# A nanobody against the cyclin-dependent kinases regulatory subunit

The starting design was a nanobody (VHH) modelled against the cyclin-dependent kinases regulatory subunit from saccharomyceta. All structures and effects on binding here were computed rather than measured, and the predictions may be mistaken.

Target sequence: MSYSQPRPRELTPQEKERIFSFREKYYYSPRYSDDHYEYRHVALPRELLKLIPSDYFTENGTFKILTEEEWRGQLGITQSLGWAHYDCHAPEPHILLFRRAKN

Starting nanobody: EVQLQASGGGFVQPGGSLRLSCAASGAISDTGSMGWFRQAPGKEREFVSAIFVGFEGLHYYADSVKGRFTISRDNSKNTVYLQMNSLRAEDTATYYCAWGKFTSGGGEYYYWGQGTQVTVSS

The predicted pose of the binder on its target:
């Protein structure tokens, strides 16, 4: 996966503590699959978007394609190994689209 | 508790059309997914299509049905439809609808309807 540059900064401890306090409101869709990938979507609370630094977003207001360190390490999204953020749903920017290769 | 009733299956010629319905009774939340799955005899159940309730325009299709099947929802009737066009023999299966909420612990399709048989035969 090729990621846009520059990368978003790391959150401060205070920012991370605040953002992580919303983890109980992170919602994970049921999984579904095609021949090549499993898919899952993660919805963040809309109010969380205001707390996330602007450099996590594109000029159009959608999330940049995030690395695992960014979505797991900085934003606290928790799911098993192998998931990659690959797209966003523009009408609902608080939803991140994940996929994982089937092996 | 959610109960699902799939209907609309039948016998159809190749190239024909059918429309499946999945009616939900009970509390369907504002955030969740209704999915269609199918299983042919001797094969594993496979994903067909899903629509996300509470997420405008978010729906998905298996590659094998893209362009032929259309998923839609009637919010007023708590019902999801699968319009199946250009049916092929390979589409013969029992079709199941399923519901799953988005959850904080990881979502799965936990509620399943009884299947409806679709038979496409020349």
């Amino acid at each position: 996966m090729s990621y846009s540059q520059p990368r978003p900064r790391e959150l401060t401890p205070q920012e991370k503590e605040r953002i992580f306090s919303f983890r109980e409101k992170y919602y994970y869709s049921p999984r579904y699959s095609d021949d090549h990938y499993e898919y899952r979507h993660v919805a963040l609370p809309r109010e969380l978007l205001k707390l996330i630094p602007s450099d996590y977003f594109t000029e159009n207001g959608t999330f940049k394609i995030l690395t695992e360190e960014e979505w797991r390490g900085q934003l606290g999204i928790t799911q098993s190994l192998g998931w990659a953020h690959y797209d966003c749903h523009a009408p609902e920017p608080h939803i991140l689209l994940f996929r994982r290769a089937k092996n | 508790e959610v109960q699902l009733q799939a209907s609309g299956g039948g016998f159809v010629q190749p190239g024909g059309s059918l429309r499946l319905s999945c009616a939900a009774s009970g509390a369907i939340s504002d955030t969740g997914s209704m999915g269609w799955f199918r299983q042919a005899p001797g094969k594993e159940r496979e994903f067909v299509s899903a629509i996300f309730v509470g997420f405008e325009g978010l729906h998905y299709y298996a590659d094998s049905v893209k362009g032929r099947f259309t998923i839609s929802r009637d919010n007023s009737k708590n019902t999801v439809y699968l319009q199946m066009n250009s049916l092929r023999a390979e589409d013969t299966a029992t079709y199941y609808c399923a519901w799953g909420k988005f959850t904080s612990g990881g979502g799965e399709y936990y509620y399943w309807g009884q299947g409806t048989q679709v038979t496409v035969s020349s």

Residues are numbered sequentially along each chain, without an antibody numbering scheme. Both chains have an S33, and other numbers overlap too.

The nanobody lay across a target loop running from Y26 to S33 and over the strands beside it. In CDR3, F102 rested on target Y27 through P30 and on the strand residues H41 and A43. Binder T103 and G107 made backbone hydrogen bonds with target Y28, E108 formed a salt bridge with target R31, and Y109 leaned on target P30, as did S33 of CDR1. CDR2 reached toward target H89, E92 and I95, while the framework residues F47 and Y60 met target Y32.

Each mutant was built on the best design at that point, called the incumbent, and compared with it.

## CDR1, CDR2 and the edges of the site

The first mutant combined T31R in CDR1 with L58Y in CDR2. Of the two designs, the starting nanobody and this mutant, the better predicted binder was the mutant. Binder T31 had made no lasting contact, whereas arginine lay against target Y27 and hydrogen-bonded to it. L58 had touched target H89, while the longer tyrosine hydrogen-bonded to target H41 and nestled against H41, E92 and I95.

The pose also shifted. Binder G107 gained a backbone hydrogen bond with target R31, and E56 a salt bridge with target R46. Binder F55 moved from target E92 and I95 to Y27, and F52 left target Y32. This mutant alone could not apportion the gain between its changes, and both were carried forward.

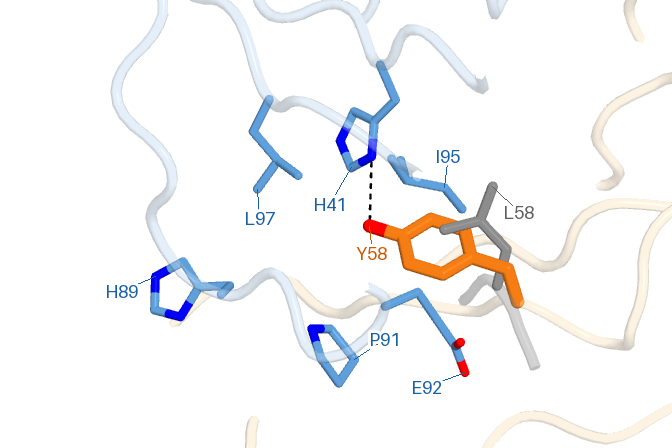
L58Y beside target H41, H89, E92 and I95, with the old binder laid onto the new pose, the old side chain in gray, the new one in orange and the target's residues in blue. The close-ups each come from a single predicted structure, whose polar contacts are dashed; the text follows the consensus of the predictions, so the two can differ.

S33D, in CDR1, made predicted binding far weaker. The small, neutral serine had sat against target P30, and with aspartate no reliable pose emerged. That left no new contacts to inspect, but a carboxylate would plausibly be costly to shield from water beside a nonpolar proline ring. Serine stayed.

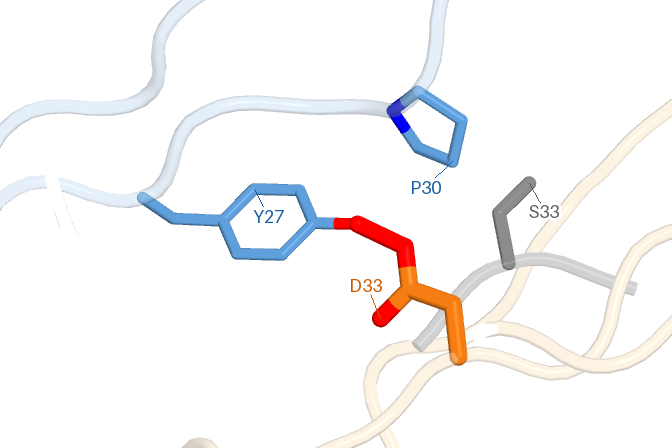
S33D near target Y27 and P30.

## CDR3 and CDR1 along the target loop

What the F102W change in CDR3 did to predicted binding, relative to the incumbent, was improve it. In the incumbent's pose, the phenylalanine covered target Y27, Y28, S29 and P30. Tryptophan kept that stretch and also reached target H41 and A43, so its larger ring probably filled the space between loop and strand more completely. The gain came even though binder S33, F52 and F55 lost their respective contacts with target P30, S29 and Y27. W102 joined the incumbent.

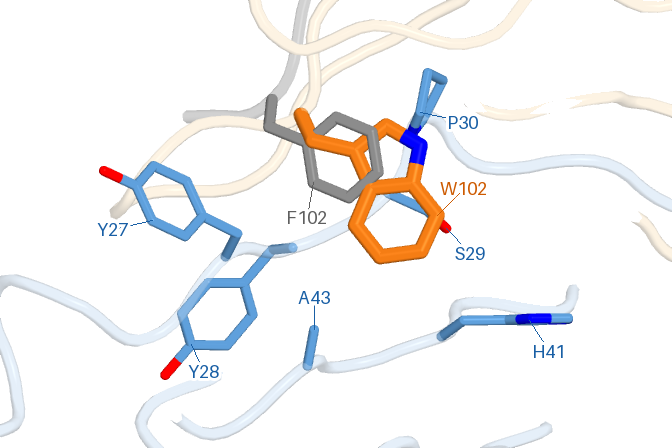
F102W among target Y27, Y28, S29, P30, H41 and A43.

For E108D, also in CDR3, the computed outcome for engagement of the target was no real change. Glutamate and the shorter aspartate each formed a salt bridge with target R31, whose long, flexible side chain could presumably meet a carboxylate at either distance. The incumbent kept E108.

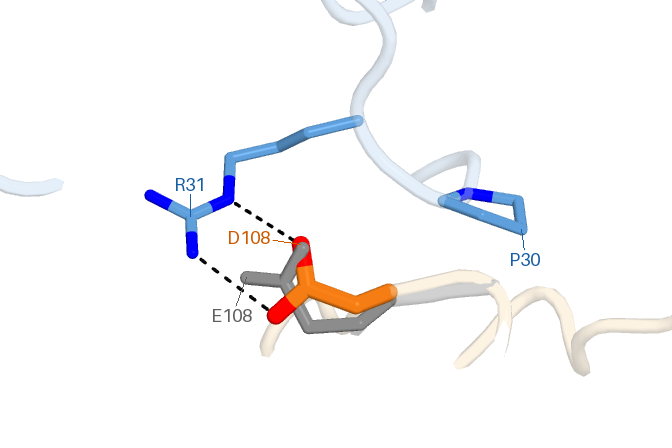
E108D beside target P30 and R31.

R31Y, in the binder's CDR1, left the modelled hold on the target about as it was. Arginine and tyrosine both lay against target Y27. Each offers a flat group to an aromatic ring, which suggested that this contact did not need a positive charge. Arginine was retained.

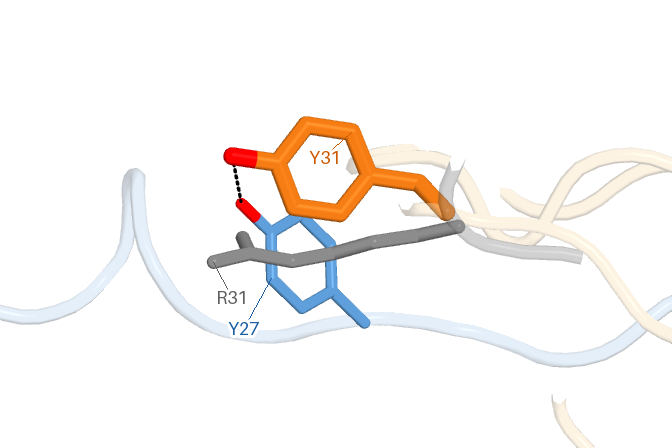
Binder R31Y next to target Y27.

## CDR2 at the target's strands

As far as predicted binding went, pairing binder R31G with Y58F was strongly detrimental. Glycine, having no side chain, gave up the contact with target Y27. In the incumbent, Y58 hydrogen-bonded to target H41 and was surrounded by H41, H89, E92 and I95. Phenylalanine touched H41, H89 and L97 but made no hydrogen bond, and the backbone bond from binder G107 to target R31 also disappeared. Either change could have contributed, and neither was kept.

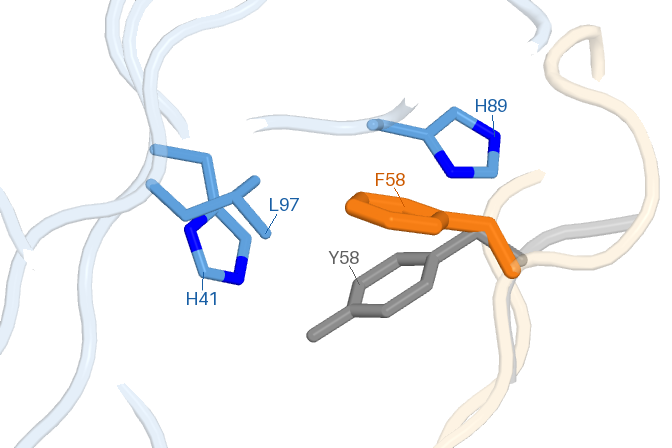
Y58F from the double mutant, with the old binder laid onto the new pose, near target H41, H89 and L97.

Between the incumbent and a mutant carrying Y58F alone, the better predicted binder was the incumbent, by a wide margin. Phenylalanine kept all of tyrosine's neighbours and added target L97, yet the hydrogen bond to target H41 was gone, as was the G107 backbone bond. Since the two side chains differ only by a hydroxyl, that group appeared to matter greatly, perhaps by satisfying the histidine and steadying the pose. This change was enough to produce a large loss without R31G.

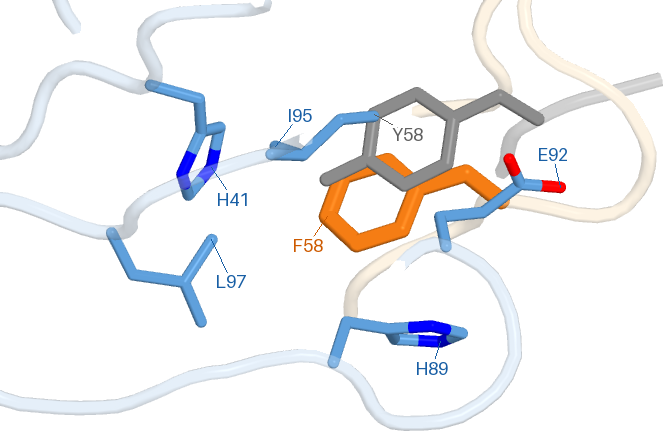
Y58F alone, among target H41, H89, E92, I95 and L97.

Binder R31L together with Y58L made binding much weaker in the model. Leucine at position 31 still met target Y27. Leucine at 58, however, retained only target I95, losing the hydrogen bond to H41 and most of the surface that tyrosine had covered. The G107 backbone bond was again absent. The contacts pointed toward position 58, although the pair could not establish that, and both changes were dropped.

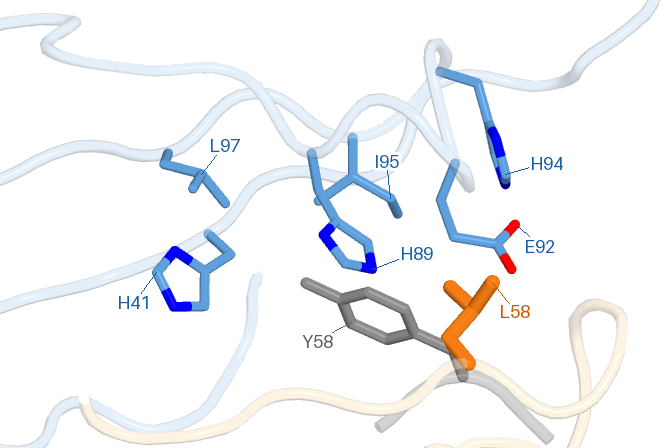
Y58L from the double mutant, near target H41, H89, E92 and I95.

The effect of Y58L by itself, which restored the starting residue, was to reduce predicted binding sharply. Leucine touched target H89 and I95 but no longer H41 or E92, and G107 lost its bond to target R31. Binder F52 moved against target H41 and F55 against I95, evidently without compensating. This supported the view that L58Y had been an important part of the first mutant's gain, and Y58 remained.

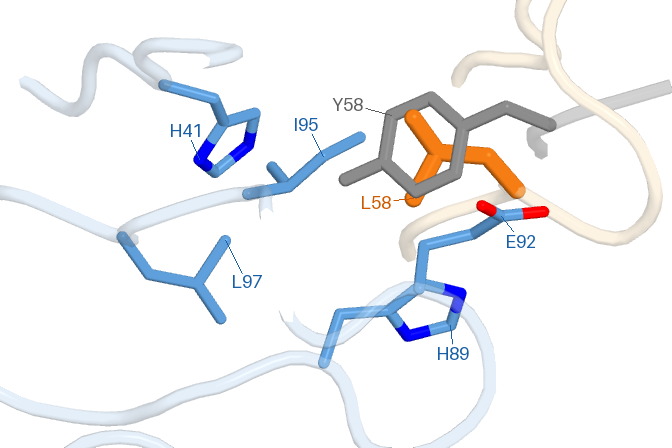
Y58L alone, near target H41, H89, E92 and I95.

## CDR3 and its flanks

The predicted outcome of K101F, in CDR3, was a large loss of engagement. Lysine and phenylalanine each only grazed target Y28 and P30. The mutant even added contacts, with binder S33 against target P30, F52 against target H41, and a backbone hydrogen bond from F47 to target S33. The contacts did not explain the loss. An effect on the shape of CDR3 was one possibility, and lysine was kept.

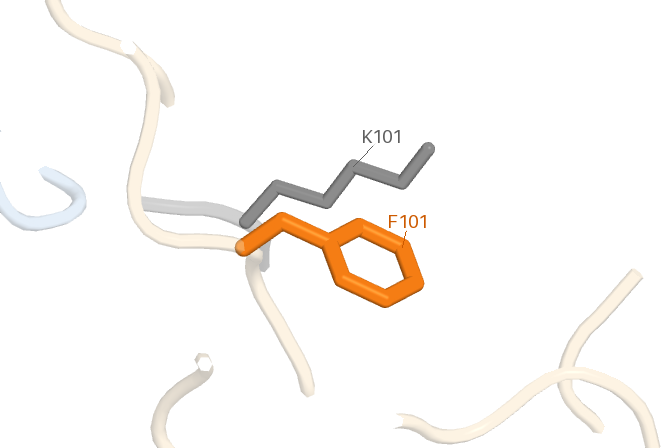
K101F, with no target residue close enough to be drawn.

S104N, further along CDR3, left the computed hold on the target tighter than the incumbent's. Serine had merely brushed target E24, Y26 and Y28. Asparagine hydrogen-bonded to the backbone of target R23 and Y26 and rested against E24, where a helix gives way to the loop. Helix ends often leave backbone groups without partners, and the longer amide side chain probably reached groups that serine could not. N104 was carried forward.

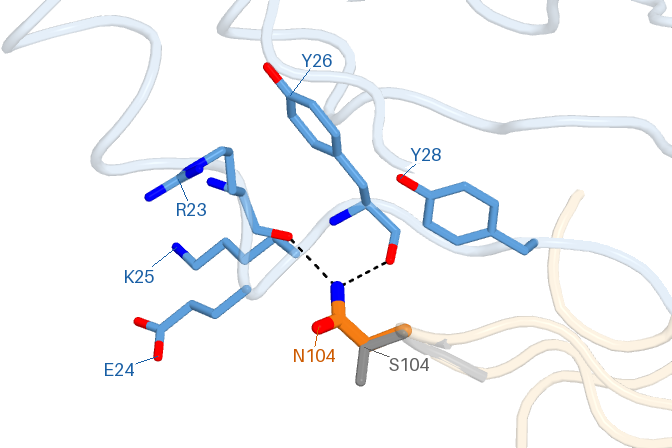
S104N beside target R23, E24, K25, Y26 and Y28.

For binding the target, Y109I in CDR3 was predicted to be very detrimental. The tyrosine had lain against target P30, which isoleucine scarcely reached. The pose shifted, binder F55 left target A43, and G107 lost its backbone bond with target R31. Proline stacks well on aromatic faces, so a branched aliphatic group was likely a poor substitute despite being hydrophobic. Y109 stayed.

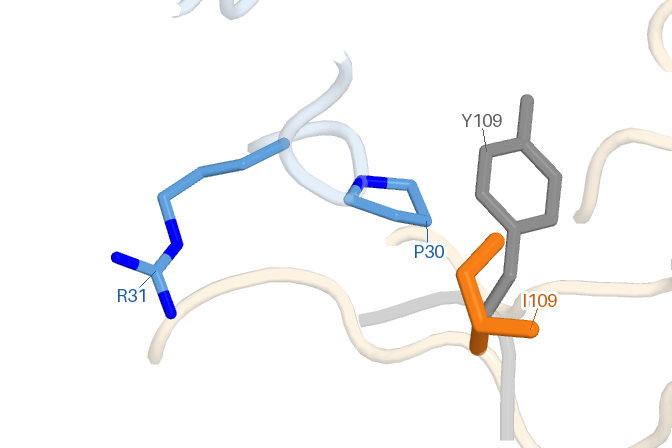
Y109I near target P30 and R31.

## CDR2 and CDR3 across the interface

Of the incumbent and the Y58I mutant, the incumbent was by far the better binder in the model. Isoleucine touched target E92 and I95 but lost H89 and H41, including the hydrogen bond. Binder F55 traded target A43 for Y27, Y60 came away from target Y32, and E56 ended up near the similarly charged target E92. Like phenylalanine and leucine, isoleucine offered H41 no polar partner, the likeliest common cause of their losses. The change was discarded.

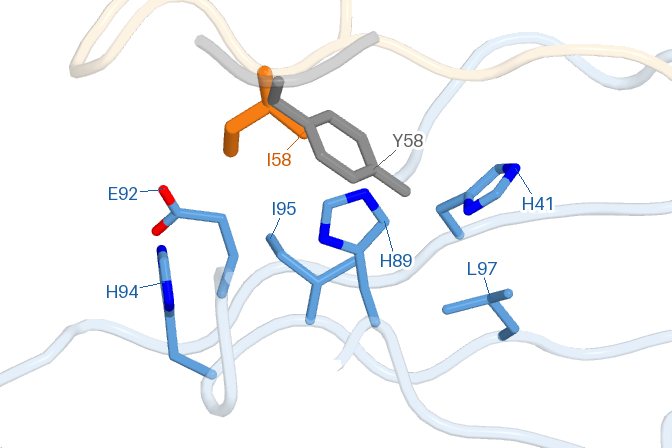
Y58I near target H41, H89, E92 and I95.

T103V, in CDR3, made predicted binding weaker. Valine has nearly the shape of threonine, with a methyl in place of the hydroxyl, and it preserved the backbone hydrogen bond to target Y28. However, neighbouring N104 lost its contact with target E24, and binder E56 again sat near target E92. The hydroxyl may have helped position this part of CDR3, though the contacts did not show that directly. Threonine was retained.

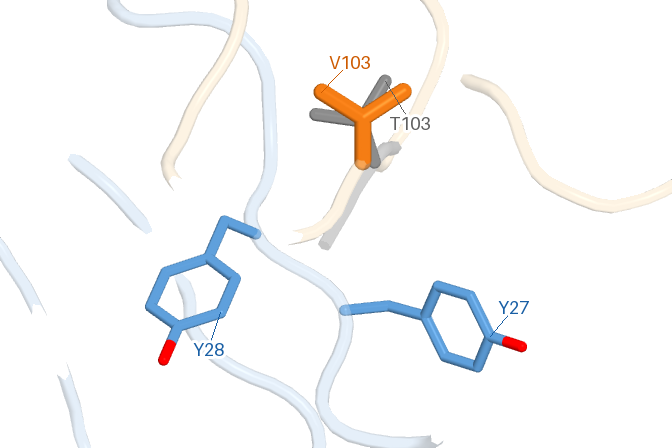
T103V beside target Y27 and Y28.

Combining F55Y in CDR2 with K101R in CDR3 did essentially nothing to predicted binding. F55 had touched target A43, whereas tyrosine found no stable contact. Arginine, like lysine, only skimmed target Y28 and P30, adding a faint touch on S29. Binder E56 approached target E92 here too, so that proximity alone seemed a weak explanation for earlier losses. Keeping a long, positive side chain at 101 appeared acceptable, although the two changes could have offset each other. Neither was adopted.

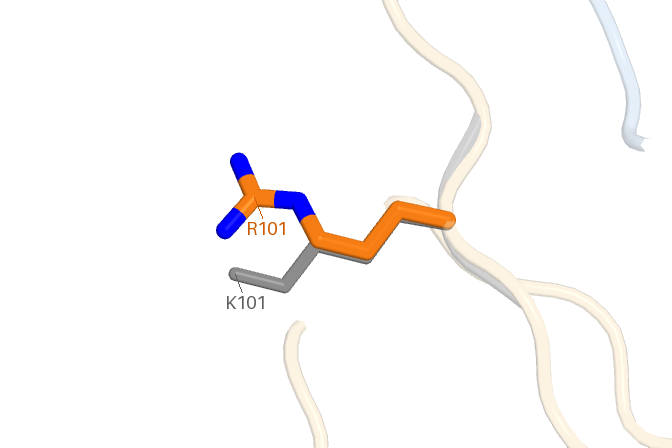
K101R from the double mutant, with no target residue close enough to be drawn.

The modelled outcome of Y110D, in CDR3, was no appreciable change in engagement. Neither tyrosine nor aspartate held a contact with the target, which probably explained why so different a side chain was tolerated. A salt bridge appeared elsewhere, between binder E44 and target K102, without evident benefit. The incumbent stood.

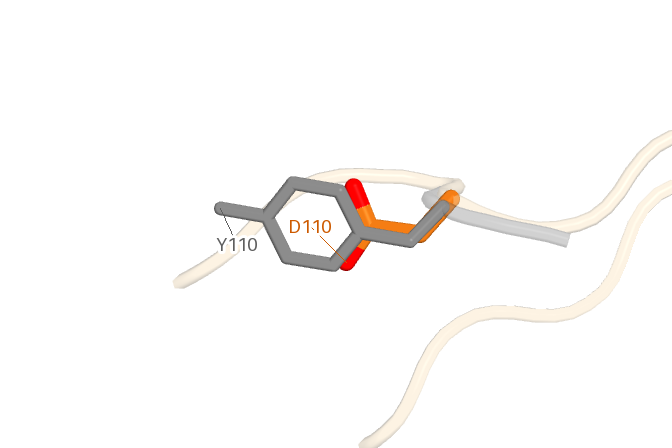
Y110D, with no target residue close enough to be drawn.

## The resulting design and the target's preferences

The best design overall carried T31R, L58Y, F102W and S104N. It was predicted to bind far better than the starting nanobody, with a confidently modelled interface.

Final nanobody: EVQLQASGGGFVQPGGSLRLSCAASGAISDRGSMGWFRQAPGKEREFVSAIFVGFEGYHYYADSVKGRFTISRDNSKNTVYLQMNSLRAEDTATYYCAWGKWTNGGGEYYYWGQGTQVTVSS

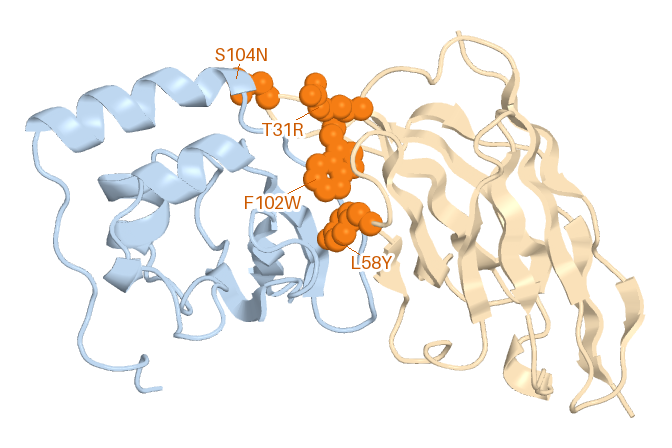
The whole final complex, with the target in pale blue, the binder in pale orange and the side chains that differ from the start as orange spheres.

The predictions favored aromatic side chains at three binder positions. Position 58 called for tyrosine, with its ring among target H89, E92 and I95 and its hydroxyl available to H41. Position 102 did best with tryptophan spanning the Y27 to P30 stretch and the adjacent strand, and 109 preferred tyrosine to isoleucine against target P30. Around these, the models favored asparagine at 104 for the target's R23 and Y26 backbone, threonine at 103, and CDR3 backbone bonds to target Y28 and R31.

There was more freedom elsewhere in the binder. Either acidic residue at 108 paired with target R31, arginine or tyrosine at 31 served against target Y27, and position 110 accepted aspartate. The changes the predictions advised against were aspartate at 33, phenylalanine at 101, valine at 103, isoleucine at 109 and, most consistently, a purely hydrophobic side chain at 58 that left target H41 without its hydrogen bond.